# Side-chain changes in a minibinder against a Bacillaceae cytosolic protein

The target was a cytosolic protein from Bacillaceae, with the sequence: MGIKDFFSNRSETSERHPNDALKTHYFKATKEQAFTEAKAVLQKHYQGEVVTNSPERGEFVYQVKSPKKALIVVTVVSVRAYKTAVDFSVSTETPLPVDFGYSKKIIGTVYSDIQNKLTLIGTGISEQF

The starting minibinder had the sequence: MSEEEVASRLINLRSKLNQGKITKEDVKLLKYIMENYDFLATRKEMAYLRAMYVMMVRQVAAQ

A model of the two together, with the target as the first chain:
Amino acid sequence: MGIKDFFSNRSETSERHPNDALKTHYFKATKEQAFTEAKAVLQKHYQGEVVTNSPERGEFVYQVKSPKKALIVVTVVSVRAYKTAVDFSVSTETPLPVDFGYSKKIIGTVYSDIQNKLTLIGTGISEQF
Amino acid sequence: MSEEEVASRLINLRSKLNQGKITKEDVKLLKYIMENYDFLATRKEMAYLRAMYVMMVRQVAAQ
């Protein structure tokens, strides 16, 4: 039993994710704009609260309380002027795969709403090079 | 502590948090783990632990 067993209830975005909807999304925005918008979208769509807020690290954690409890780690990284990556890691109380659909819905909803305000440049590593 | 012991203690801490049974000693244990075993965790995993720490502190304060 290793540390990864403790973290096994997570669904994450990544640069090379086999599901296109879960690939890291890049926006034409500053780090600060993307950070602020991601937080606003989560607060709009999900009853809950910001548990940690670390703009200097480009990360915050949002605790969803309804309709189903989840902790959402949001990371935001500026890769160059006006090109900023937004990533998610969603942890639920029940082990996957039962909650994968819910976690995927959260990620899709938040990316879609960010995209209403910020221009999507691309997804995943292949669109960066 | 071994990686297995750290994992076991973290599982226990999360269970106690969910049950409302966190003690001041539990808060100290998580802080110790975060300070001394951060190399076992990715950046996002550490962000999760920091959130867990805040929730535990809030729970103790509410008692």
């Amino acid at each position: 039993m290793g540390i990864k067993d403790f973290f096994s209830n997570r669904s994450e975005t990544s640069e090379r994710h086999p599901n296109d909807a879960l690939k890291t999304h890049y926006f034409k925005a500053t780090k600060e704009q993307a950070f602020t918008e991601a937080k606003a979208v989560l607060q709009k769509h999900y009853q809950g609260e910001v548990v940690t807020n670390s703009p200097e690290r480009g990360e915050f954690v949002y605790q969803v309380k309804s309709p189903k409890k989840a902790l959402i780690v949001v990371t935001v990284v500026s890769v160059r002027a006006y090109k900023t990556a937004v990533d998610f890691s969603v942890s639920t109380e029940t082990p996957l795969p039962v909650d994968f659909g819910y976690s995927k819905k959260i990620i899709g909803t938040v990316y879609s709403d960010i995209q209403n305000k910020l221009t999507l440049i691309g997804t995943g590593i292949s669109e960066q090079f | 502590m071994s990686e297995e012991e750290v994992a076991s203690r973290l599982i226990n801490l999360r269970s106690k948090l969910n049950q409302g049974k966190i003690t001041k000693e539990d808060v100290k244990l998580l802080k110790y783990i975060m300070e001394n075993y951060d190399f076992l965790a990715t950046r996002k995993e550490m962000a999760y632990l920091r959130a867990m720490y805040v929730m535990m502190v809030r729970q103790v304060a509410a008692q």

All structures and outcomes were computed rather than measured, with each effect judged from how a predicted interface scored.

## Helices 1 and 3

The first candidate combined the binder changes A7→M and R58→I, and its predicted binding strength was lower than that of its parent, the starting design. In helix 1, methionine pressed against target M1, G2, I3 and D5, while binder I11 and L49 lost contact with target F6. In helix 3, isoleucine gave up the salt bridge to target E49. Either change could have been responsible.

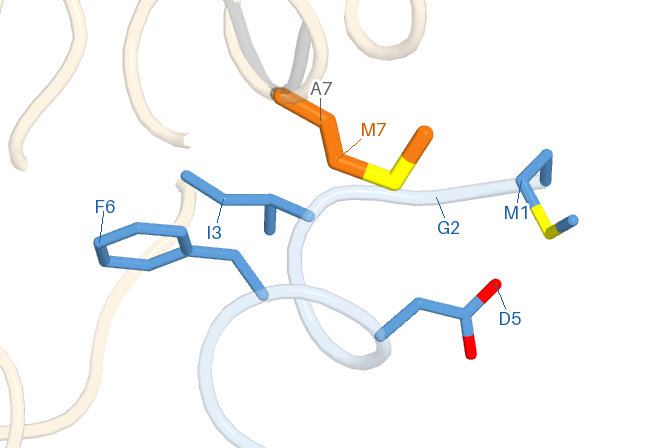
The A7→M change, with the old side chain in gray, the new one in orange, and target M1, G2, I3, D5 and F6 in blue. Throughout, dashed lines are the polar contacts of just the one model drawn; the description keeps to bonds found in a majority of the models.

The candidate with Y48→V and R50→E was expected to bind about as well as the parent. Binder Y48 had reached from helix 3 to target F6, F7, L71 and S91, whereas valine reached only F7. Reversing the charge at binder position 50 relieved a like-charge pairing with target R57, but replaced the salt bridge to target E59 with another such pairing.

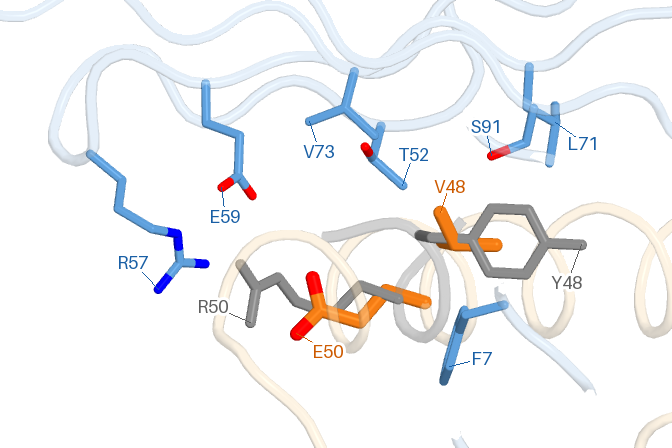
Y48→V and R50→E, with target F7, R57, E59, L71 and S91.

With I11→V and A61→K, predicted binding stayed essentially unchanged. The shorter side chain at binder position 11 rested against target M1 instead of F6, and position 61, near the end of helix 3, made no lasting contact in either form.

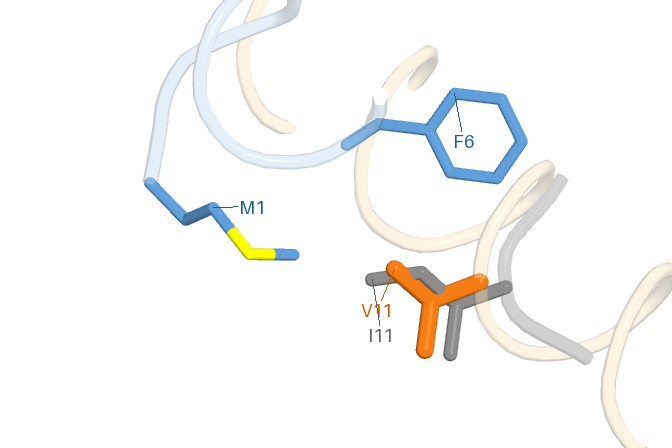
I11→V, with target M1 and F6.

Modelled binding strength for A7→M with M55→Q seemed lower than for the parent. Glutamine exchanged hydrophobic contact with target V51 and L71 for a hydrogen bond to target Q63. Binder I11 and L49 again parted from target F6, which suggested that a bulky residue at position 7 disturbed nearby packing, although methionine was not tested there alone.

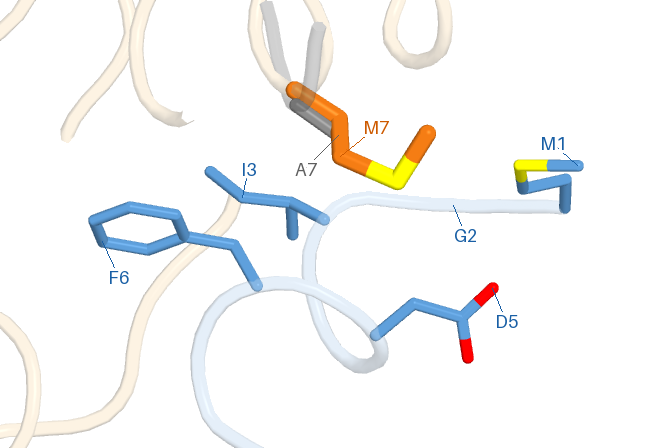
A7→M, with target M1, G2, I3, D5 and F6.

The N18→K candidate was predicted to bind about as well as the parent. Lysine offered a charge complementary to target E93, but from this position in helix 1 it only grazed that loop residue, as asparagine had.

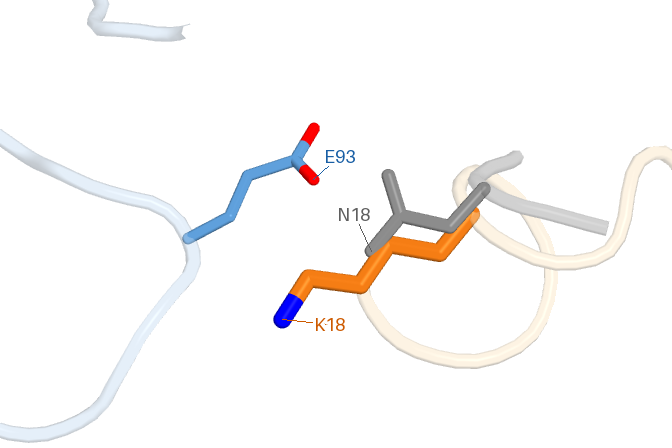
N18→K, with target E93.

With R14→H and R58→F, computed binding went down. Histidine still lay against target F6 but lacked the hydrogen bond that arginine had made to its backbone, and phenylalanine could not replace the salt bridge to target E49.

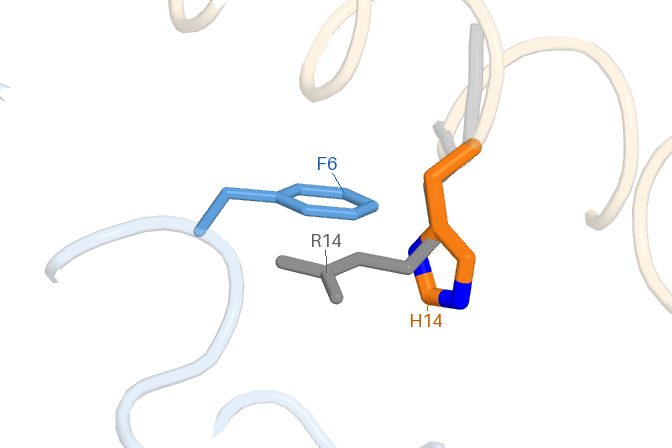
R14→H, with target F6.

For R58→M alone, predicted binding strength seemed level with the parent. Methionine also lost the salt bridge to target E49 and found no stable substitute. The bridge therefore appeared dispensable in this parent, pointing to A7→M and R14→H as causes of the earlier declines, though isoleucine and phenylalanine at position 58 might have carried costs of their own.

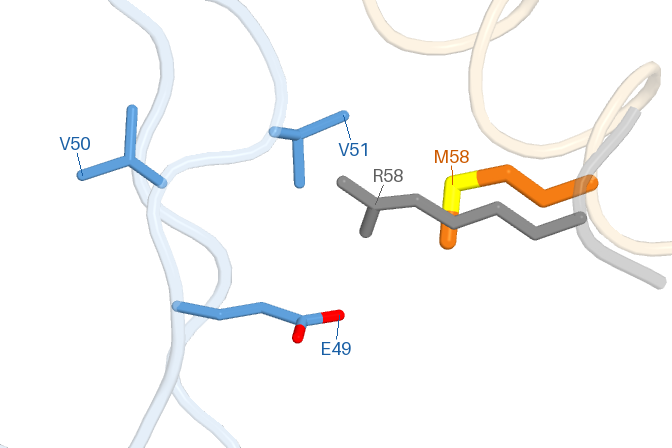
R58→M, with target E49, V50 and V51.

The candidate with E3→N and A47→K was expected to bind far less avidly than the parent. Binder E3 had contacted target G2 and I3 and hydrogen-bonded to the I3 backbone, while binder A47 had sat against target V73. Forcing a long, charged residue against that valine was one plausible difficulty, but the complex could not be modelled reliably enough to tell.

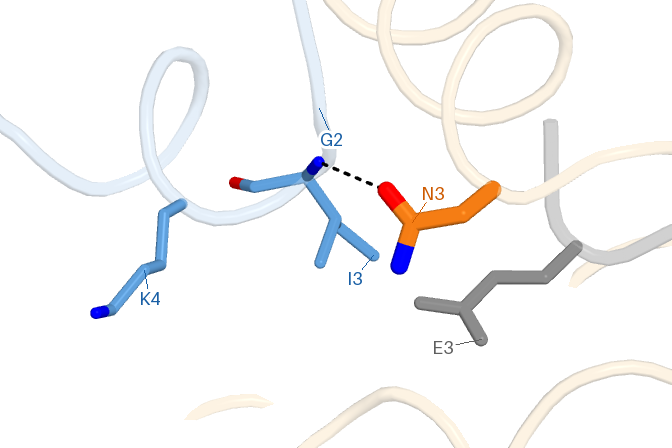
E3→N, with target G2, I3 and K4.

With Y48→V alone, predicted binding went down. Valine kept contact with target F7 but lost F6, L71 and S91, and a new contact between binder M52 and target F6 evidently did not compensate. The tyrosine ring probably mattered because it spanned a target helix and the neighbouring strands. By inference, R50→E had offset this loss in the earlier pairing.

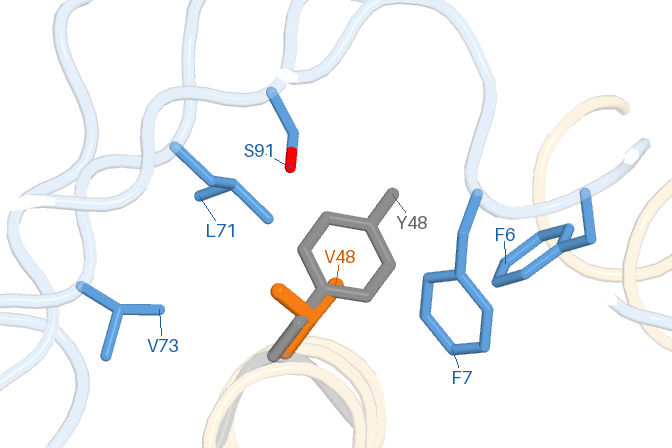
Y48→V, with target F6, F7, L71, V73 and S91.

## The approach to helix 3 and the end of helix 1

Computed binding strength for L40→K with E45→A seemed level with the parent, still the starting design. In helix 2, lysine lost the glancing contacts of leucine with target I3 and K4. Alanine stayed against target F7 but surrendered salt bridges to target K4 and R10. New contacts from helix 1, including a hydrogen bond between binder R14 and target N9, may have balanced the losses.

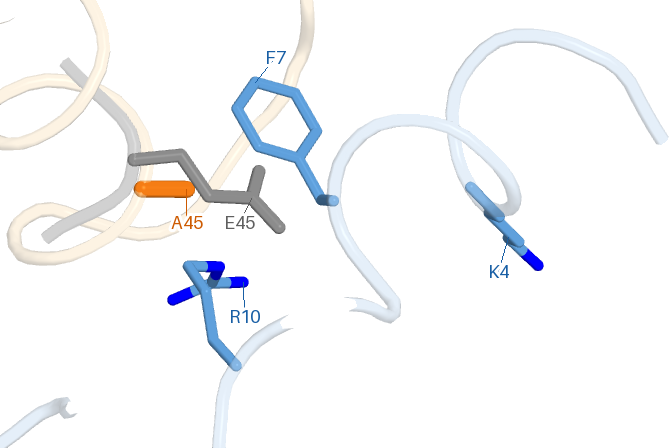
E45→A, with target K4, F7 and R10.

The A41→F candidate was predicted to bind more avidly than the parent. Alanine, in the loop before helix 3, had made no persistent contact, whereas phenylalanine reached target I3 and F7, probably burying more of their hydrophobic surface. Binder V6 and A7 also settled against target I3 and G2, respectively, although binder L49 left target F7. This candidate became the parent.

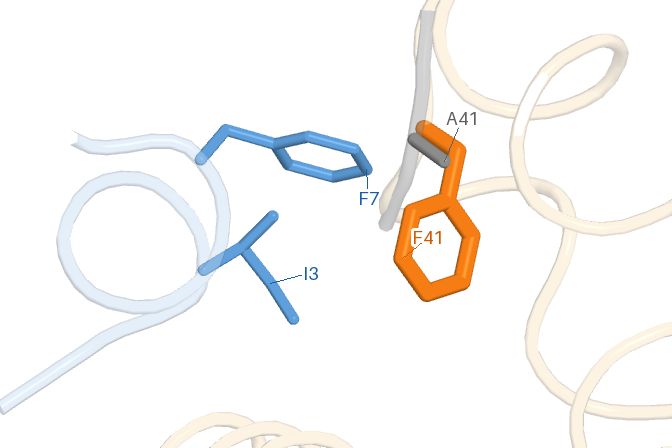
A41→F, with target I3 and F7.

When N18→K and A61→K were added, predicted binding went up. Binder K18 now lay against target E93, where its positive charge may have helped, while binder K61 still had no regular partner. Both changes had appeared in neutral candidates before, so the gain may have depended on their combination or on the presence of F41. Both were carried forward.

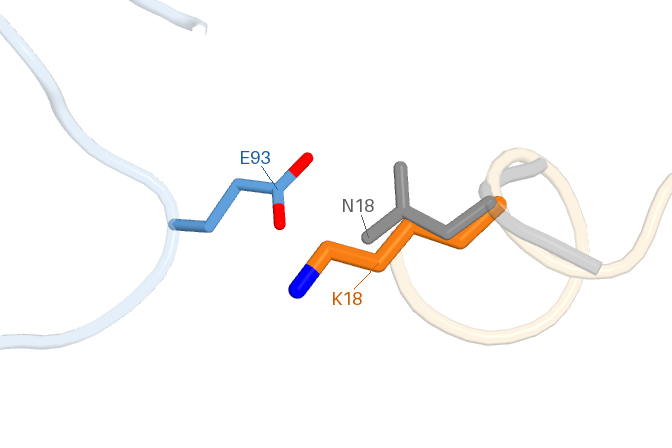
N18→K, with target E93.

## The faces against the target's aromatic pair and strands

For L10→F, F41→V, L49→M and A51→F together, modelled binding strength seemed far lower than for the parent. The new rings added contacts, binder F10 with target I3 and F7, and binder F51 with target L71. However, binder V41 no longer reached target F7, binder M49 lost target F6, and binder E3 and R14 lost their hydrogen bonds to the target backbone. Redistributing bulk apparently spoiled the fit, though no single change could be blamed.

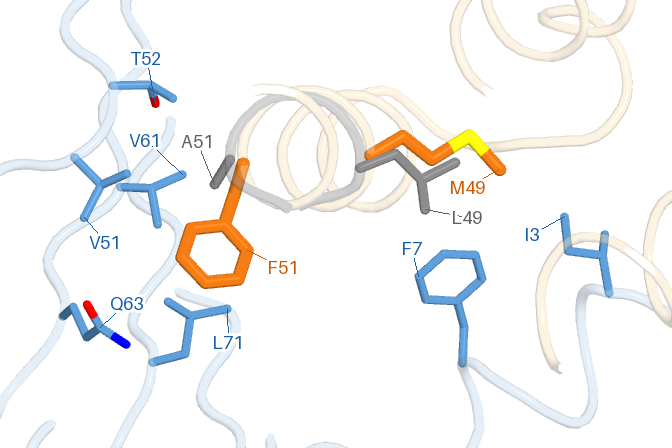
A51→F and L49→M, with target I3, F7, V51, V61 and L71.

The candidate with L10→I, F41→W, R50→A and R58→F was expected to bind far less avidly than the parent. It reshaped side chains facing target I3, F6 and F7 and removed the arginines that had paired with target E59 and E49. No dependable placement of the binder emerged, so the cause remained unresolved.

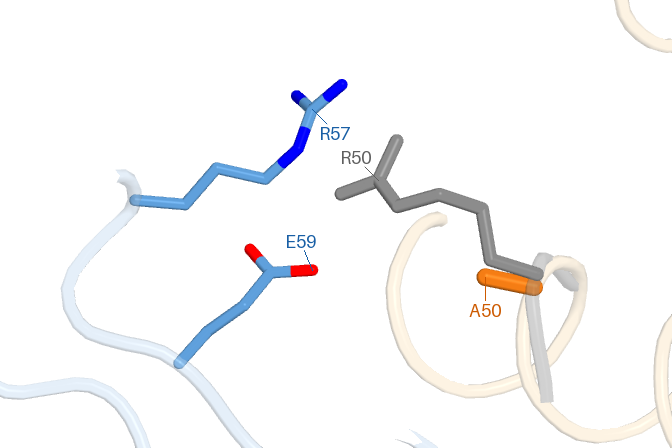
R50→A, with the candidate laid onto the parent's pose beside target R57 and E59.

With K18→N and R58→Y, computed binding went down. Asparagine only brushed target E93, and tyrosine lost the salt bridge to target E49 without gaining a steady contact. The result was consistent with a useful role for binder K18, but did not separate that role from a possible cost of an aromatic residue at position 58.

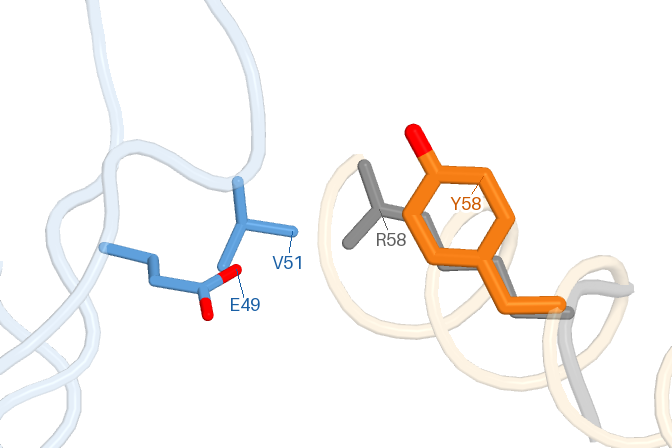
R58→Y, with target E49 and V51.

Predicted binding strength for I11→F, A47→I, A51→G and V54→D seemed higher than for the parent. Binder F11 covered target D5 as well as F6, and binder I47 met target E59 as well as V73. Glycine drew back from target V51 and V61, while aspartate traded contact with target V51 for a hydrogen bond to target T52. Binder L49 regained target F7, and binder M55 gained contacts with target V51 and Q63. Helix 3 may thus have sat more snugly on the strands. The four changes, whose contributions could not be separated, all passed into the new parent.

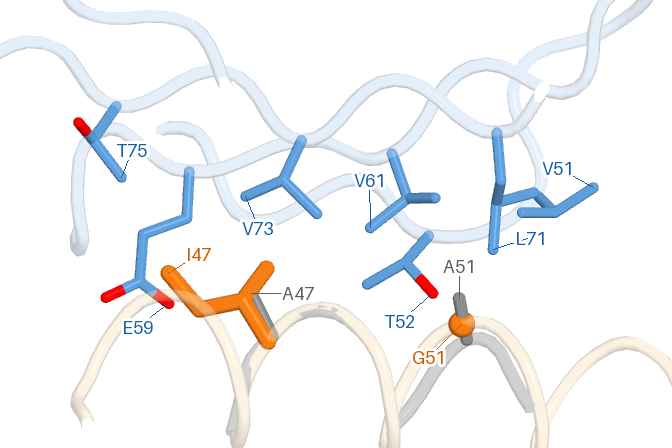
A47→I and A51→G, with target V51, T52, E59, V61 and V73.

The Y48→R candidate was predicted to bind far less avidly than this parent. Arginine hydrogen-bonded to target S89 and S91 and lay against target F7 and V73, but it lost target F6 and L71 and brought a positive charge close to target R10. As with valine, the loss of aromatic packing was a likely cause, here perhaps compounded by repulsion.

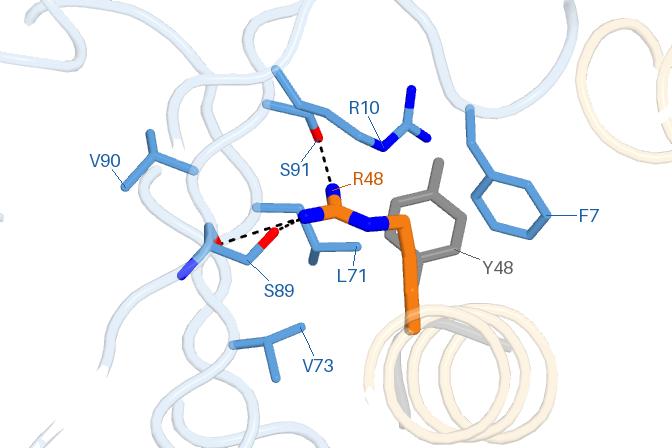
Y48→R, with target F7, R10, L71, V73, S89 and S91.

With F41→Y and D54→E, modelled binding went down. Tyrosine preserved the contacts with target I3 and F7, whereas the longer glutamate lost the hydrogen bond to target T52 and lay against target V51, which binder R58 ceased to pack against. Either the missing bond or a hydroxyl group beside a hydrophobic patch could have explained the decline.

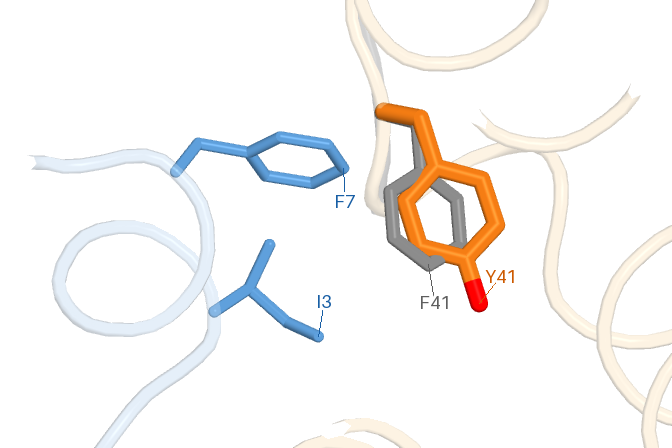
F41→Y, with target I3 and F7.

## The interface as a whole

The best design carried I11→F, N18→K, A41→F, A47→I, A51→G, V54→D and A61→K. Its interface was modelled with confidence, and its predicted binding was far better than that of the starting design.

Its sequence was: MSEEEVASRLFNLRSKLKQGKITKEDVKLLKYIMENYDFLFTRKEMIYLRGMYDMMVRQVKAQ

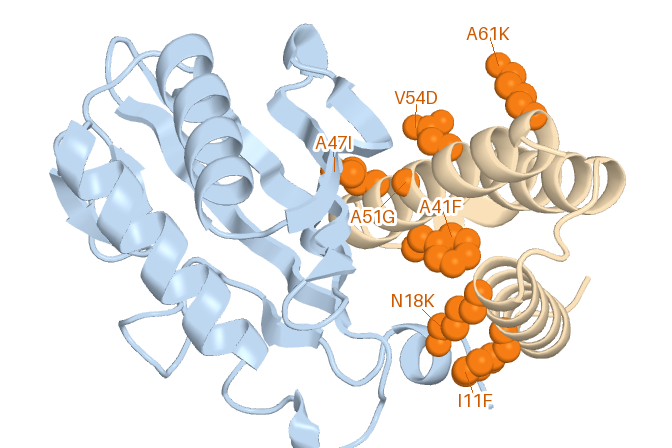
The whole final complex, with the target in pale blue, the binder in pale orange, and side chains that differ from the start as orange spheres.

The predictions favored a binder that surrounded target I3, F6 and F7 with hydrophobic side chains. The clearest evidence, from single changes, supported phenylalanine at binder position 41 and tyrosine at position 48, the latter also reaching the target strands. Binder L10, F11 and L49 completed this patch, and R14 hydrogen-bonded to the backbone of target F6.

Along the strands, the favored combination placed hydrophobic binder I47 and M55 around a minimal G51, with the short carboxylate of D54 directed at target T52. At the edge of the site, it set binder K18 beside target E93. These preferences rested on grouped changes. The salt bridges of binder E45 and R58 remained in the best design, although each had appeared dispensable in the starting one.

The predictions disfavored valine or arginine at binder position 48. Less certainly, since these changes never occurred alone, they also argued against methionine at position 7, histidine at 14, lysine at 47, a large ring at 51 or 58, and replacement of L10 or F41.